Mutating a minibinder against the AP complex sigma subunit

The starting design is a helical minibinder that lays its first helix across the target, AP complex subunit sigma from Saccharomycetales.

Target: MIHAILVFNNDGRPRLVRFYNDTPLAKQQSLLRQVHALVSKRSPTDSCMLHLEDAHVVYRHYATLYFALLVDEHESPLAMLDLIQVFVQTLNACFADVCELDVVFHWEVVAIALGEMIEAGMVVETSLPKITAAVDLMNGR

Starting design: NEEGEDEYLMAAMRFATLRELGKSKDEIIETLKKEVSDEFLEWFAETIVPEEFSSREEAVQALVDFLEERLKKAQ

In silico complex, binder last:
């Protein structure tokens, strides 16, 4: 199960924080701070996977943004890295040359795109054309 | 300010998740009423929906109404 997707900048400010369970905001903020603290110390040669509490963190760093998934032991780390790549590609397709402000100002479009990819913490779609077509259809109504 | 903006983003995604979990509007209002800070609600009332609210309940109601309308426009 995917517990959360976290997107934050180099300073640790949230750009997207989506939990797929009923986790209170105070706990979400605590987890975000902990993930940022752990990944910001790591070198580019370190593994893109680490442990936090009872979960695994799988992440990638793209310029000023960290993309992190909090997952249980049932999710493949390689599949989670691939999912991050699909998500970044989806954002670029939804926003011409996406920047961190686009994600913040258009949280509802991002929420729709995530809803096509992940349901109840389970990956249900990874086809970029299918995800972008679904987002375009909903925005085009 | 930065803290209001960050809490807005997190509250917006919390709202979207609670809807996906099948929570009713009243359940979402009760949840966010317990979880959002007074400082955030003041920021929201000054910055996003400039209104004076007579209670915390009214401010949270306005927050949920605003987020729901934003999501409807995107769909």
């Amino acid at each position: 199960m995917i517990h959360a997707i976290l997107v934050f900048n180099n300073d640790g400010r949230p750009r997207l924080v989506r939990f797929y369970n009923d986790t209170p905001l105070a706990k979400q903020q605590s987890l975000l701070r902990q993930v940022h603290a752990l990944v910001s110390k790591r070198s580019p040669t370190d593994s893109c996977m680490l442990h936090l509490e009872d979960a695994h963190v799988v992440y990638r760093h793209y310029a000023t943004l960290y993309f992190a998934l909090l997952v249980d032991e049932h999710e493949s780390p390689l599949a989670m890295l691939d999912l991050i790549q699909v998500f970044v590609q989806t954002l670029n397709a939804c926003f011409a040359d996406v920047c961190e402000l686009d994600v913040v100002f258009h949280w509802e479009v991002v929420a729709i795109a995530l809803g096509e990819m992940i349901e109840a913490g389970m990956v249900v779609e990874t086809s970029l054309p299918k995800i972008t077509a679904a987002v375009d259809l909903m925005n085009g109504r | 300010n930065e803290e209001g903006e960050d809490e807005y983003l997190m509250a917006a995604m919390r709202f979207a998740t609670l809807r996906e979990l099948g929570k009713s509007k009243d359940e979402i209002i009760e949840t966010l009423k317990k979880e959002v800070s007074d400082e955030f609600l003041e920021w929201f009332a000054e910055t996003i929906v400039p209104e004076e609210f007579s209670s915390r309940e009214e401010a949270v109601q306005a927050l949920v109404d605003f987020l729901e309308e934003r999501l409807k426009k995107a769909q």

Along that helix, binder E2, E5 and D6 form salt bridges with target R13, while L9, M10 and M13 cover a largely nonpolar surface including target P14, V17 and W107. Binder helix 2 reaches target L25, and helix 4 lies against target W107 and E108. All structures and binding outcomes here are computed, with nothing measured in the lab. Each step mutates the binder's running best.

1. Q: Binder R14, in helix 1, forms a salt bridge with target D22, hydrogen-bonds to the T23 backbone and rests on L25. With R14H, does predicted binding drop? A: No, it holds steady, and the starting design stays. Histidine keeps target L25 and hydrogen-bonds to Q28, while binder K23 takes over the bridge to D22. These substitutes may offset the loss.

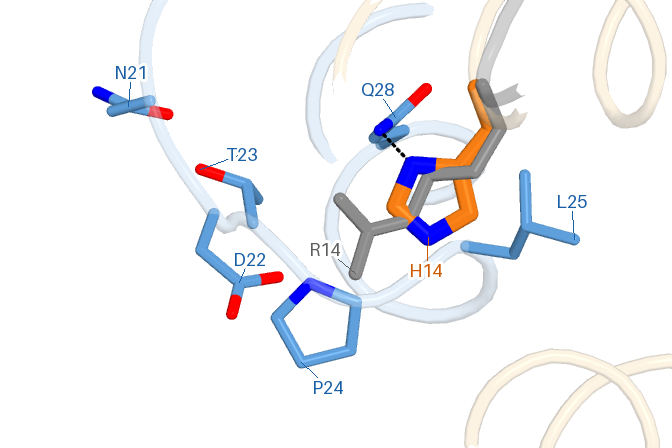
R14H near target D22, L25 and Q28, with the old side chain gray, the new one orange and target residues blue. Throughout, dashed lines are the polar contacts of just the one model drawn; a bond that most other predictions lack is treated as absent in the text.

2. Q: R14F replaces the same arginine, beside target D22, T23 and L25. Is it predicted to be deleterious? A: Yes, and it is dropped. Phenylalanine retains only the packing on target L25, probably because its ring cannot serve polar partners.

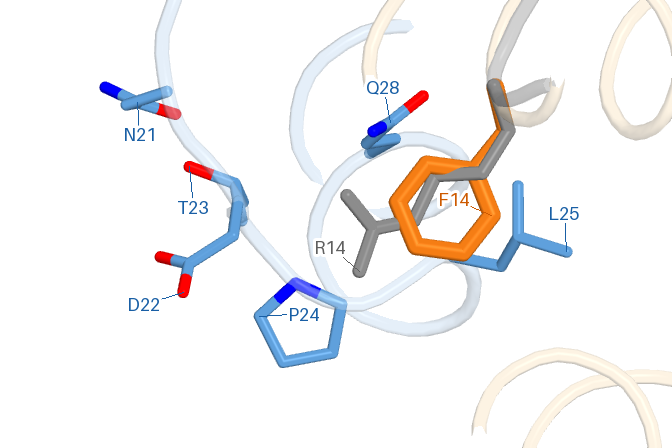
R14F near target D22, T23 and L25.

3. Q: Binder E35, in helix 2, lies against target P24 and L25 and hydrogen-bonds to the L25 backbone. What verdict does E35Q get? A: Very unfavourable; predicted binding falls sharply, so E35 stays. Glutamine makes the same contacts, which leaves the result unexplained locally. Binder R14 loses its bridge to target D22, so the missing charge may matter indirectly.

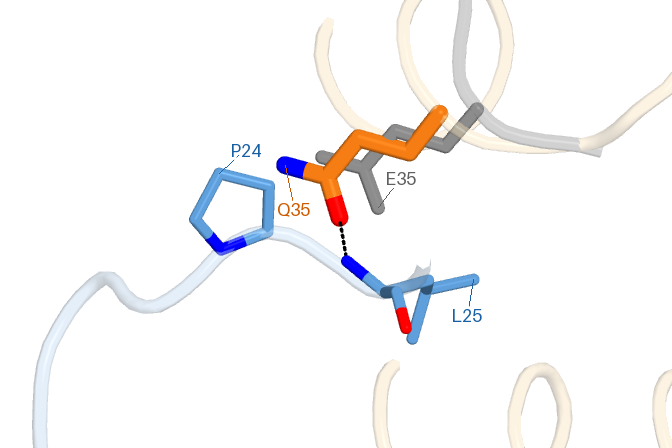
E35Q beside target P24 and L25.

4. Q: R14W and E35A together alter both residues that flank target L25. Do they give a stronger predicted partner than the running best? A: No, a far weaker one, and both are discarded. Tryptophan touches target L25 and Q29, and alanine only grazes L25. Both sites lose their polar bonds, though the blame cannot be divided.

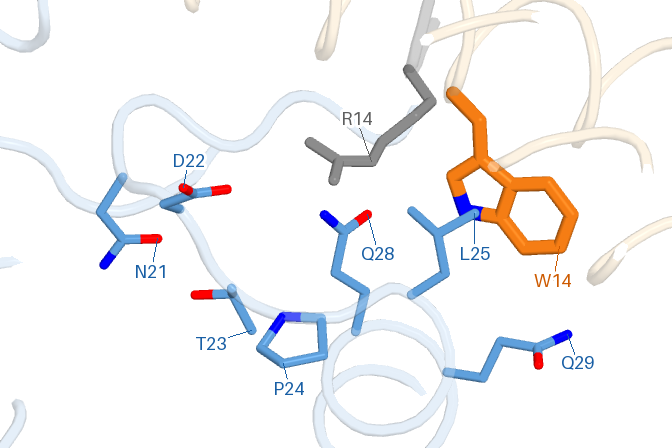
R14W near target D22, L25 and Q29.

5. Q: In helix 1, binder L9 touches target P14, R15 and V104, and M13 sits among L16, V17, R18, W107, V110 and A111. Is L9V with M13F favourable or unfavourable? A: Favourable in the prediction, and the pair enters the running best. Both keep their partners, and binder E5 and Y8 now reach target F105. The helix may seat better, but neither mutation can be credited alone.

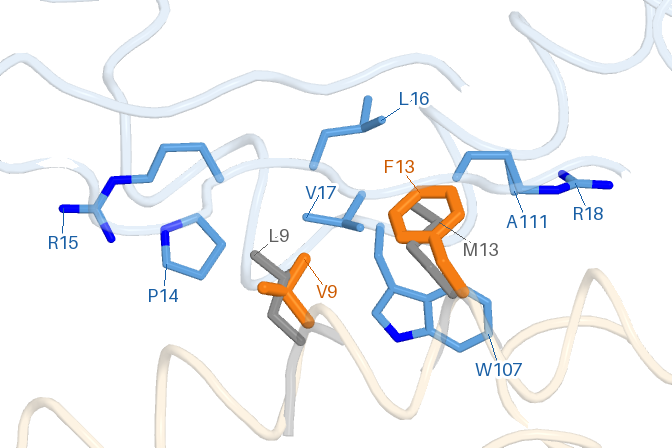
L9V and M13F against target P14, V17, W107 and A111.

6. Q: R14I replaces the partner of target D22, and Q75H changes the binder's terminal residue, which brushes target I112 and M138. Does predicted binding drop? A: Yes, steeply, so neither is kept. Isoleucine touches only target L25, and histidine grazes M138. The loss echoes R14F, although Q75H may contribute.

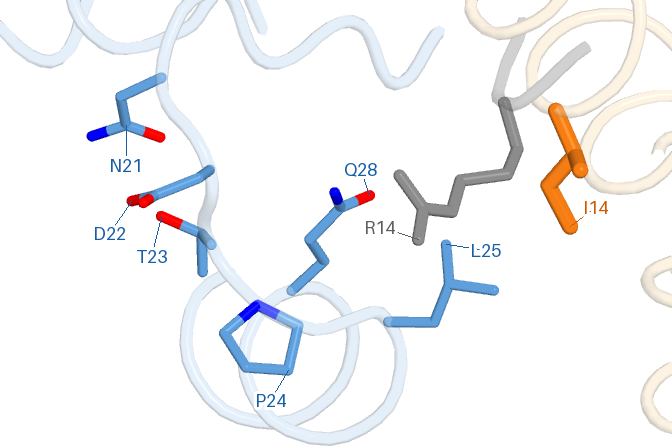
R14I near target D22, T23 and L25.

7. Q: Binder I48, in helix 3, hardly reaches target F105. Is I48M deleterious? A: No, it is predicted to be neutral, and I48 stays. The longer methionine does settle against F105, but this peripheral contact seems to add little.

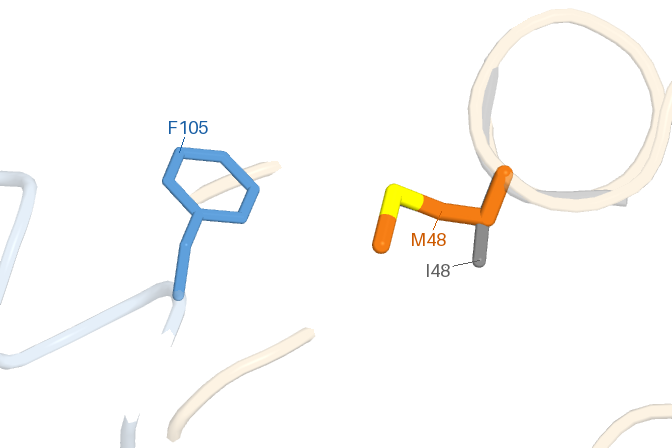
I48M beside target F105.

8. Q: What is the verdict on E35M, at the glutamate bonded to the target's L25 backbone? A: Strongly unfavourable for predicted binding, so it is rejected. Methionine touches target L25 but loses P24 and the hydrogen bond. Since glutamine kept that bond and also fared badly, the negative charge is the likelier requirement.

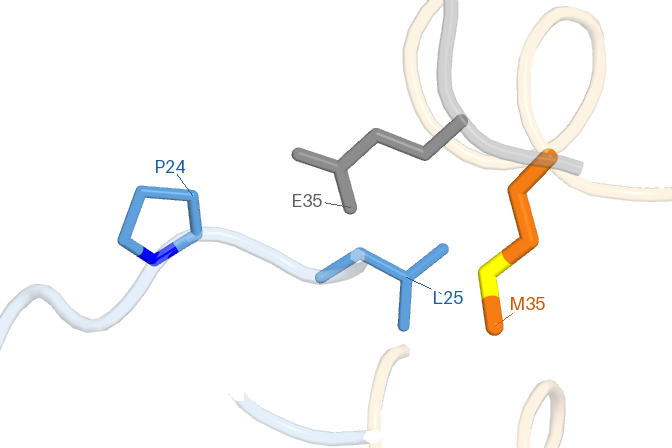
E35M beside target P24 and L25.

9. Q: Binder L67, in helix 4, rests on target W107. Does L67F make a stronger predicted partner? A: No, an equivalent one, and the running best stands. Phenylalanine meets the same tryptophan, which suggests that either nonpolar side chain suffices.

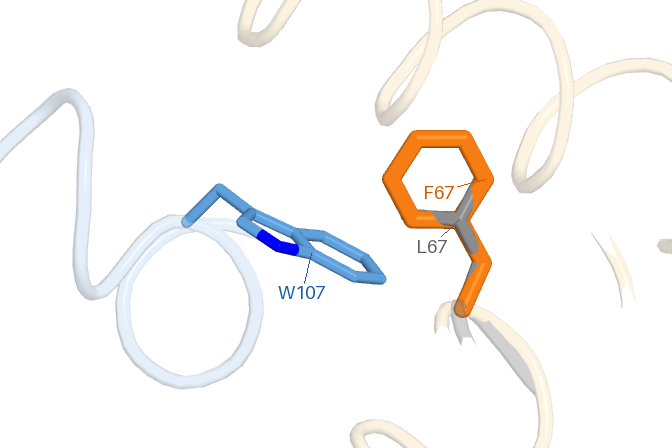
L67F against target W107.

10. Q: Binder A74, near the end of helix 4, sits against target E108. Is A74K favourable or unfavourable? A: Unfavourable, by prediction, so alanine stays. Lysine forms no bridge to E108 and only skims target G140, while binder E5 and Y8 lose target F105. A long side chain here may disturb the fit.

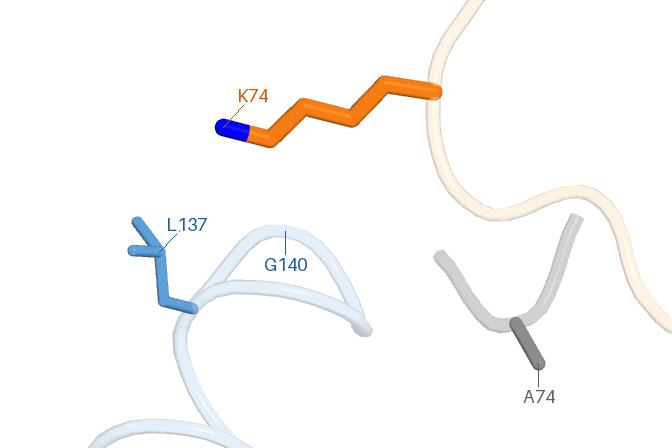
A74K near target L137 and G140, with the old binder overlaid on the new pose.

11. Q: Binder A16, in helix 1, has only a faint contact with target R18. With A16V, does predicted binding drop? A: No, it climbs, and V16 joins the running best. Valine reaches target W107, as binder R70 now does too. The added nonpolar bulk probably fills space beside that ring.

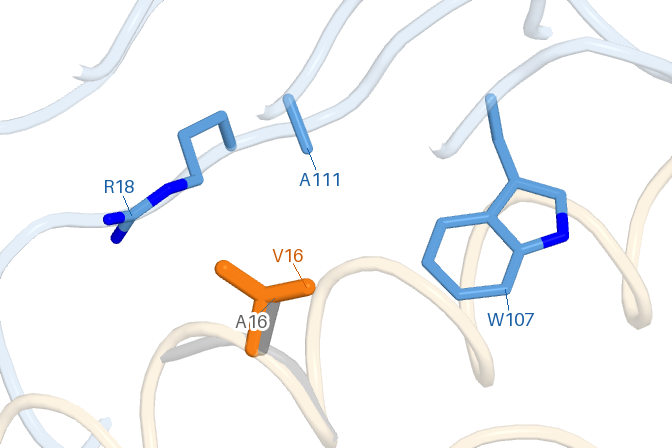
A16V near target R18, W107 and A111.

12. Q: Binder F13 fills the patch between target V17 and W107, and R14 pairs with target D22. Is F13N with R14K deleterious? A: No, the prediction is neutral, and neither is adopted. Lysine preserves arginine's contacts. Asparagine touches only target V17, but binder V16 spreads onto target R18 and A111, perhaps compensating.

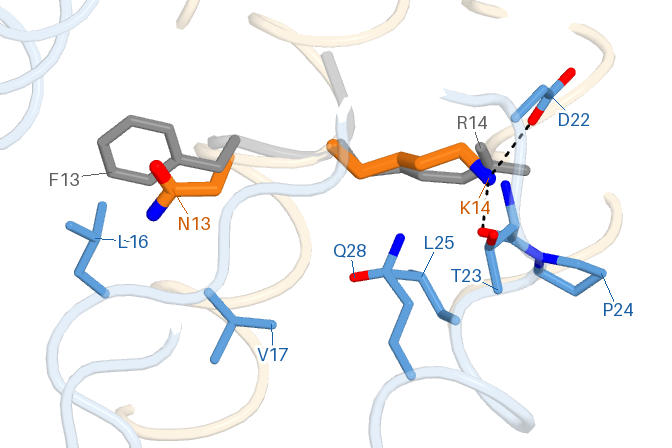
F13N and R14K near target V17, D22 and L25.

13. Q: With V16 in place, binder L67 still leans on target W107. What is the verdict on L67F now? A: Neutral; predicted binding is flat, and leucine stays. The ring again contacts W107 with no apparent benefit.

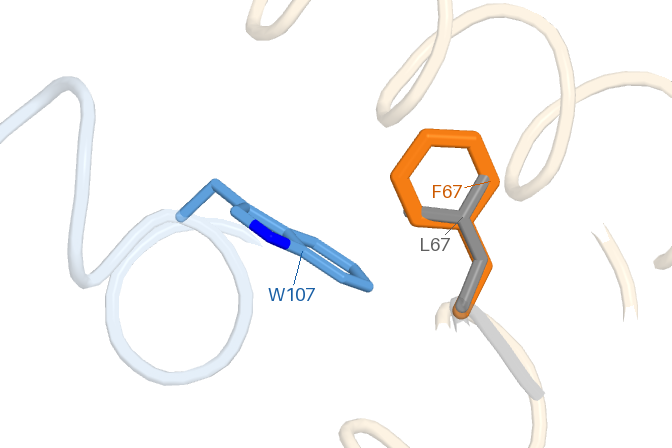
L67F beside target W107.

14. Q: Binder A12, in helix 1, touches target W107, while K73, in helix 4, has no lasting target contact. Does A12S with K73A give a stronger predicted partner? A: No, a comparable one, so neither is kept. Serine still meets W107, probably because it is similarly small, and A73 stays clear of the target.

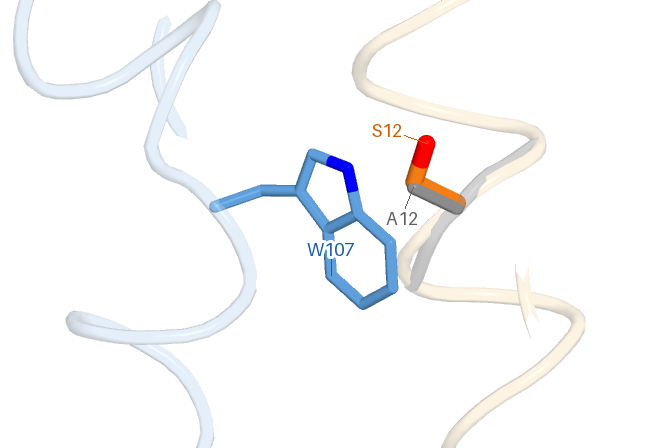
A12S against target W107.

15. Q: Binder L21, in helix 1, touches target N21 and D22, and E35 holds target P24 and L25. Is L21S with E35W favourable or unfavourable? A: Unfavourable for predicted binding, and both are dropped. Serine loses touch with the target, and tryptophan keeps only L25. This fits the other E35 replacements, though L21S may share the blame.

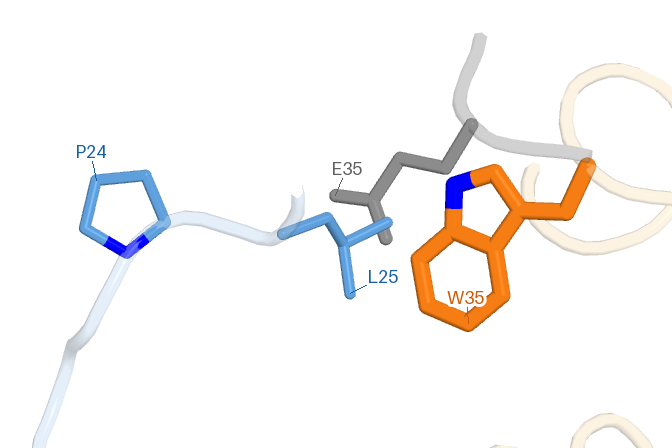
E35W beside target P24 and L25.

16. Q: Binder F13 covers the nonpolar patch, and R70, in helix 4, touches target W107, bridges to E108 and hydrogen-bonds to the F105 backbone. With F13N and R70K, does predicted binding drop? A: No, it holds level, and the running best is unchanged. Lysine keeps those interactions. Asparagine again retains only target V17, and binder V16 again may make up the difference at target R18 and A111.

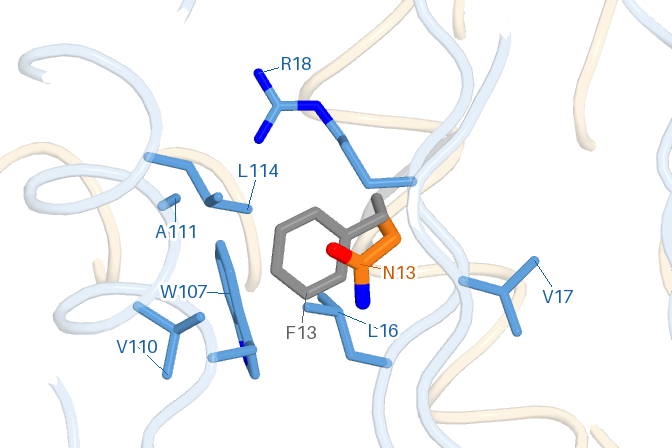
F13N near target V17, R18, W107 and A111.

17. Q: Is R70K alone, at the arginine facing target F105, W107 and E108, deleterious? A: No, it is predicted to be neutral, and R70 stays. Lysine keeps both the salt bridge and the backbone bond, so either long, positive side chain appears to serve.

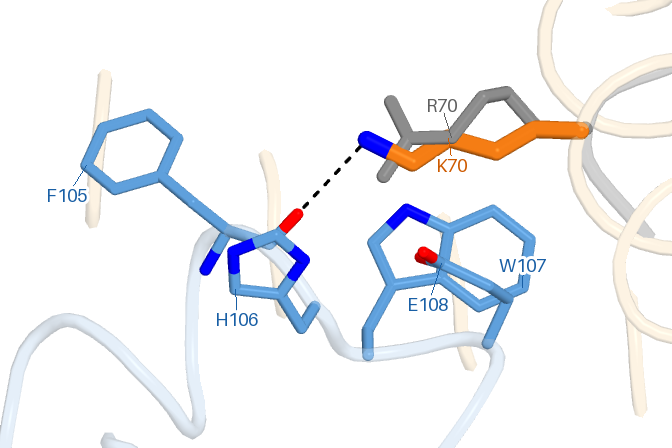
R70K beside target F105, W107 and E108.

The best design overall carries L9V, M13F and A16V. It is predicted to bind far better than the start, with a confidently modelled interface.

Final design: NEEGEDEYVMAAFRFVTLRELGKSKDEIIETLKKEVSDEFLEWFAETIVPEEFSSREEAVQALVDFLEERLKKAQ

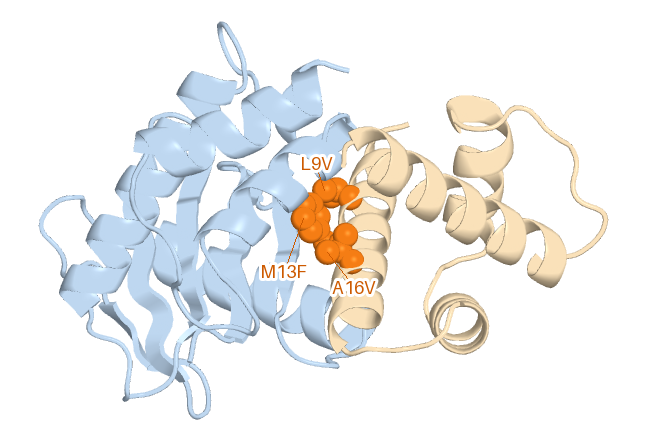
The final complex, with the target pale blue, the binder pale orange and the side chains that differ from the start as orange spheres.

For this target, the predictions favor a helix with nonpolar side chains along the surface from target P14 to W107. Valine at binder position 16 is the clearest single gain. V9 and F13 help as a pair, although asparagine is tolerated at 13 in designs carrying V16. Around this core, the best design keeps E2, E5 and D6 facing target R13, and T17 and E20 facing target R18, though none of these is varied.

Near target D22 and L25, the predictions favor glutamate at binder position 35 and a positive or hydrogen-bonding side chain at 14: arginine, lysine or histidine. On helix 4 they accept leucine or phenylalanine at 67 and arginine or lysine at 70, and prefer alanine to lysine at 74. They argue most consistently against replacing E35, even with glutamine, and against a hydrophobic side chain at 14.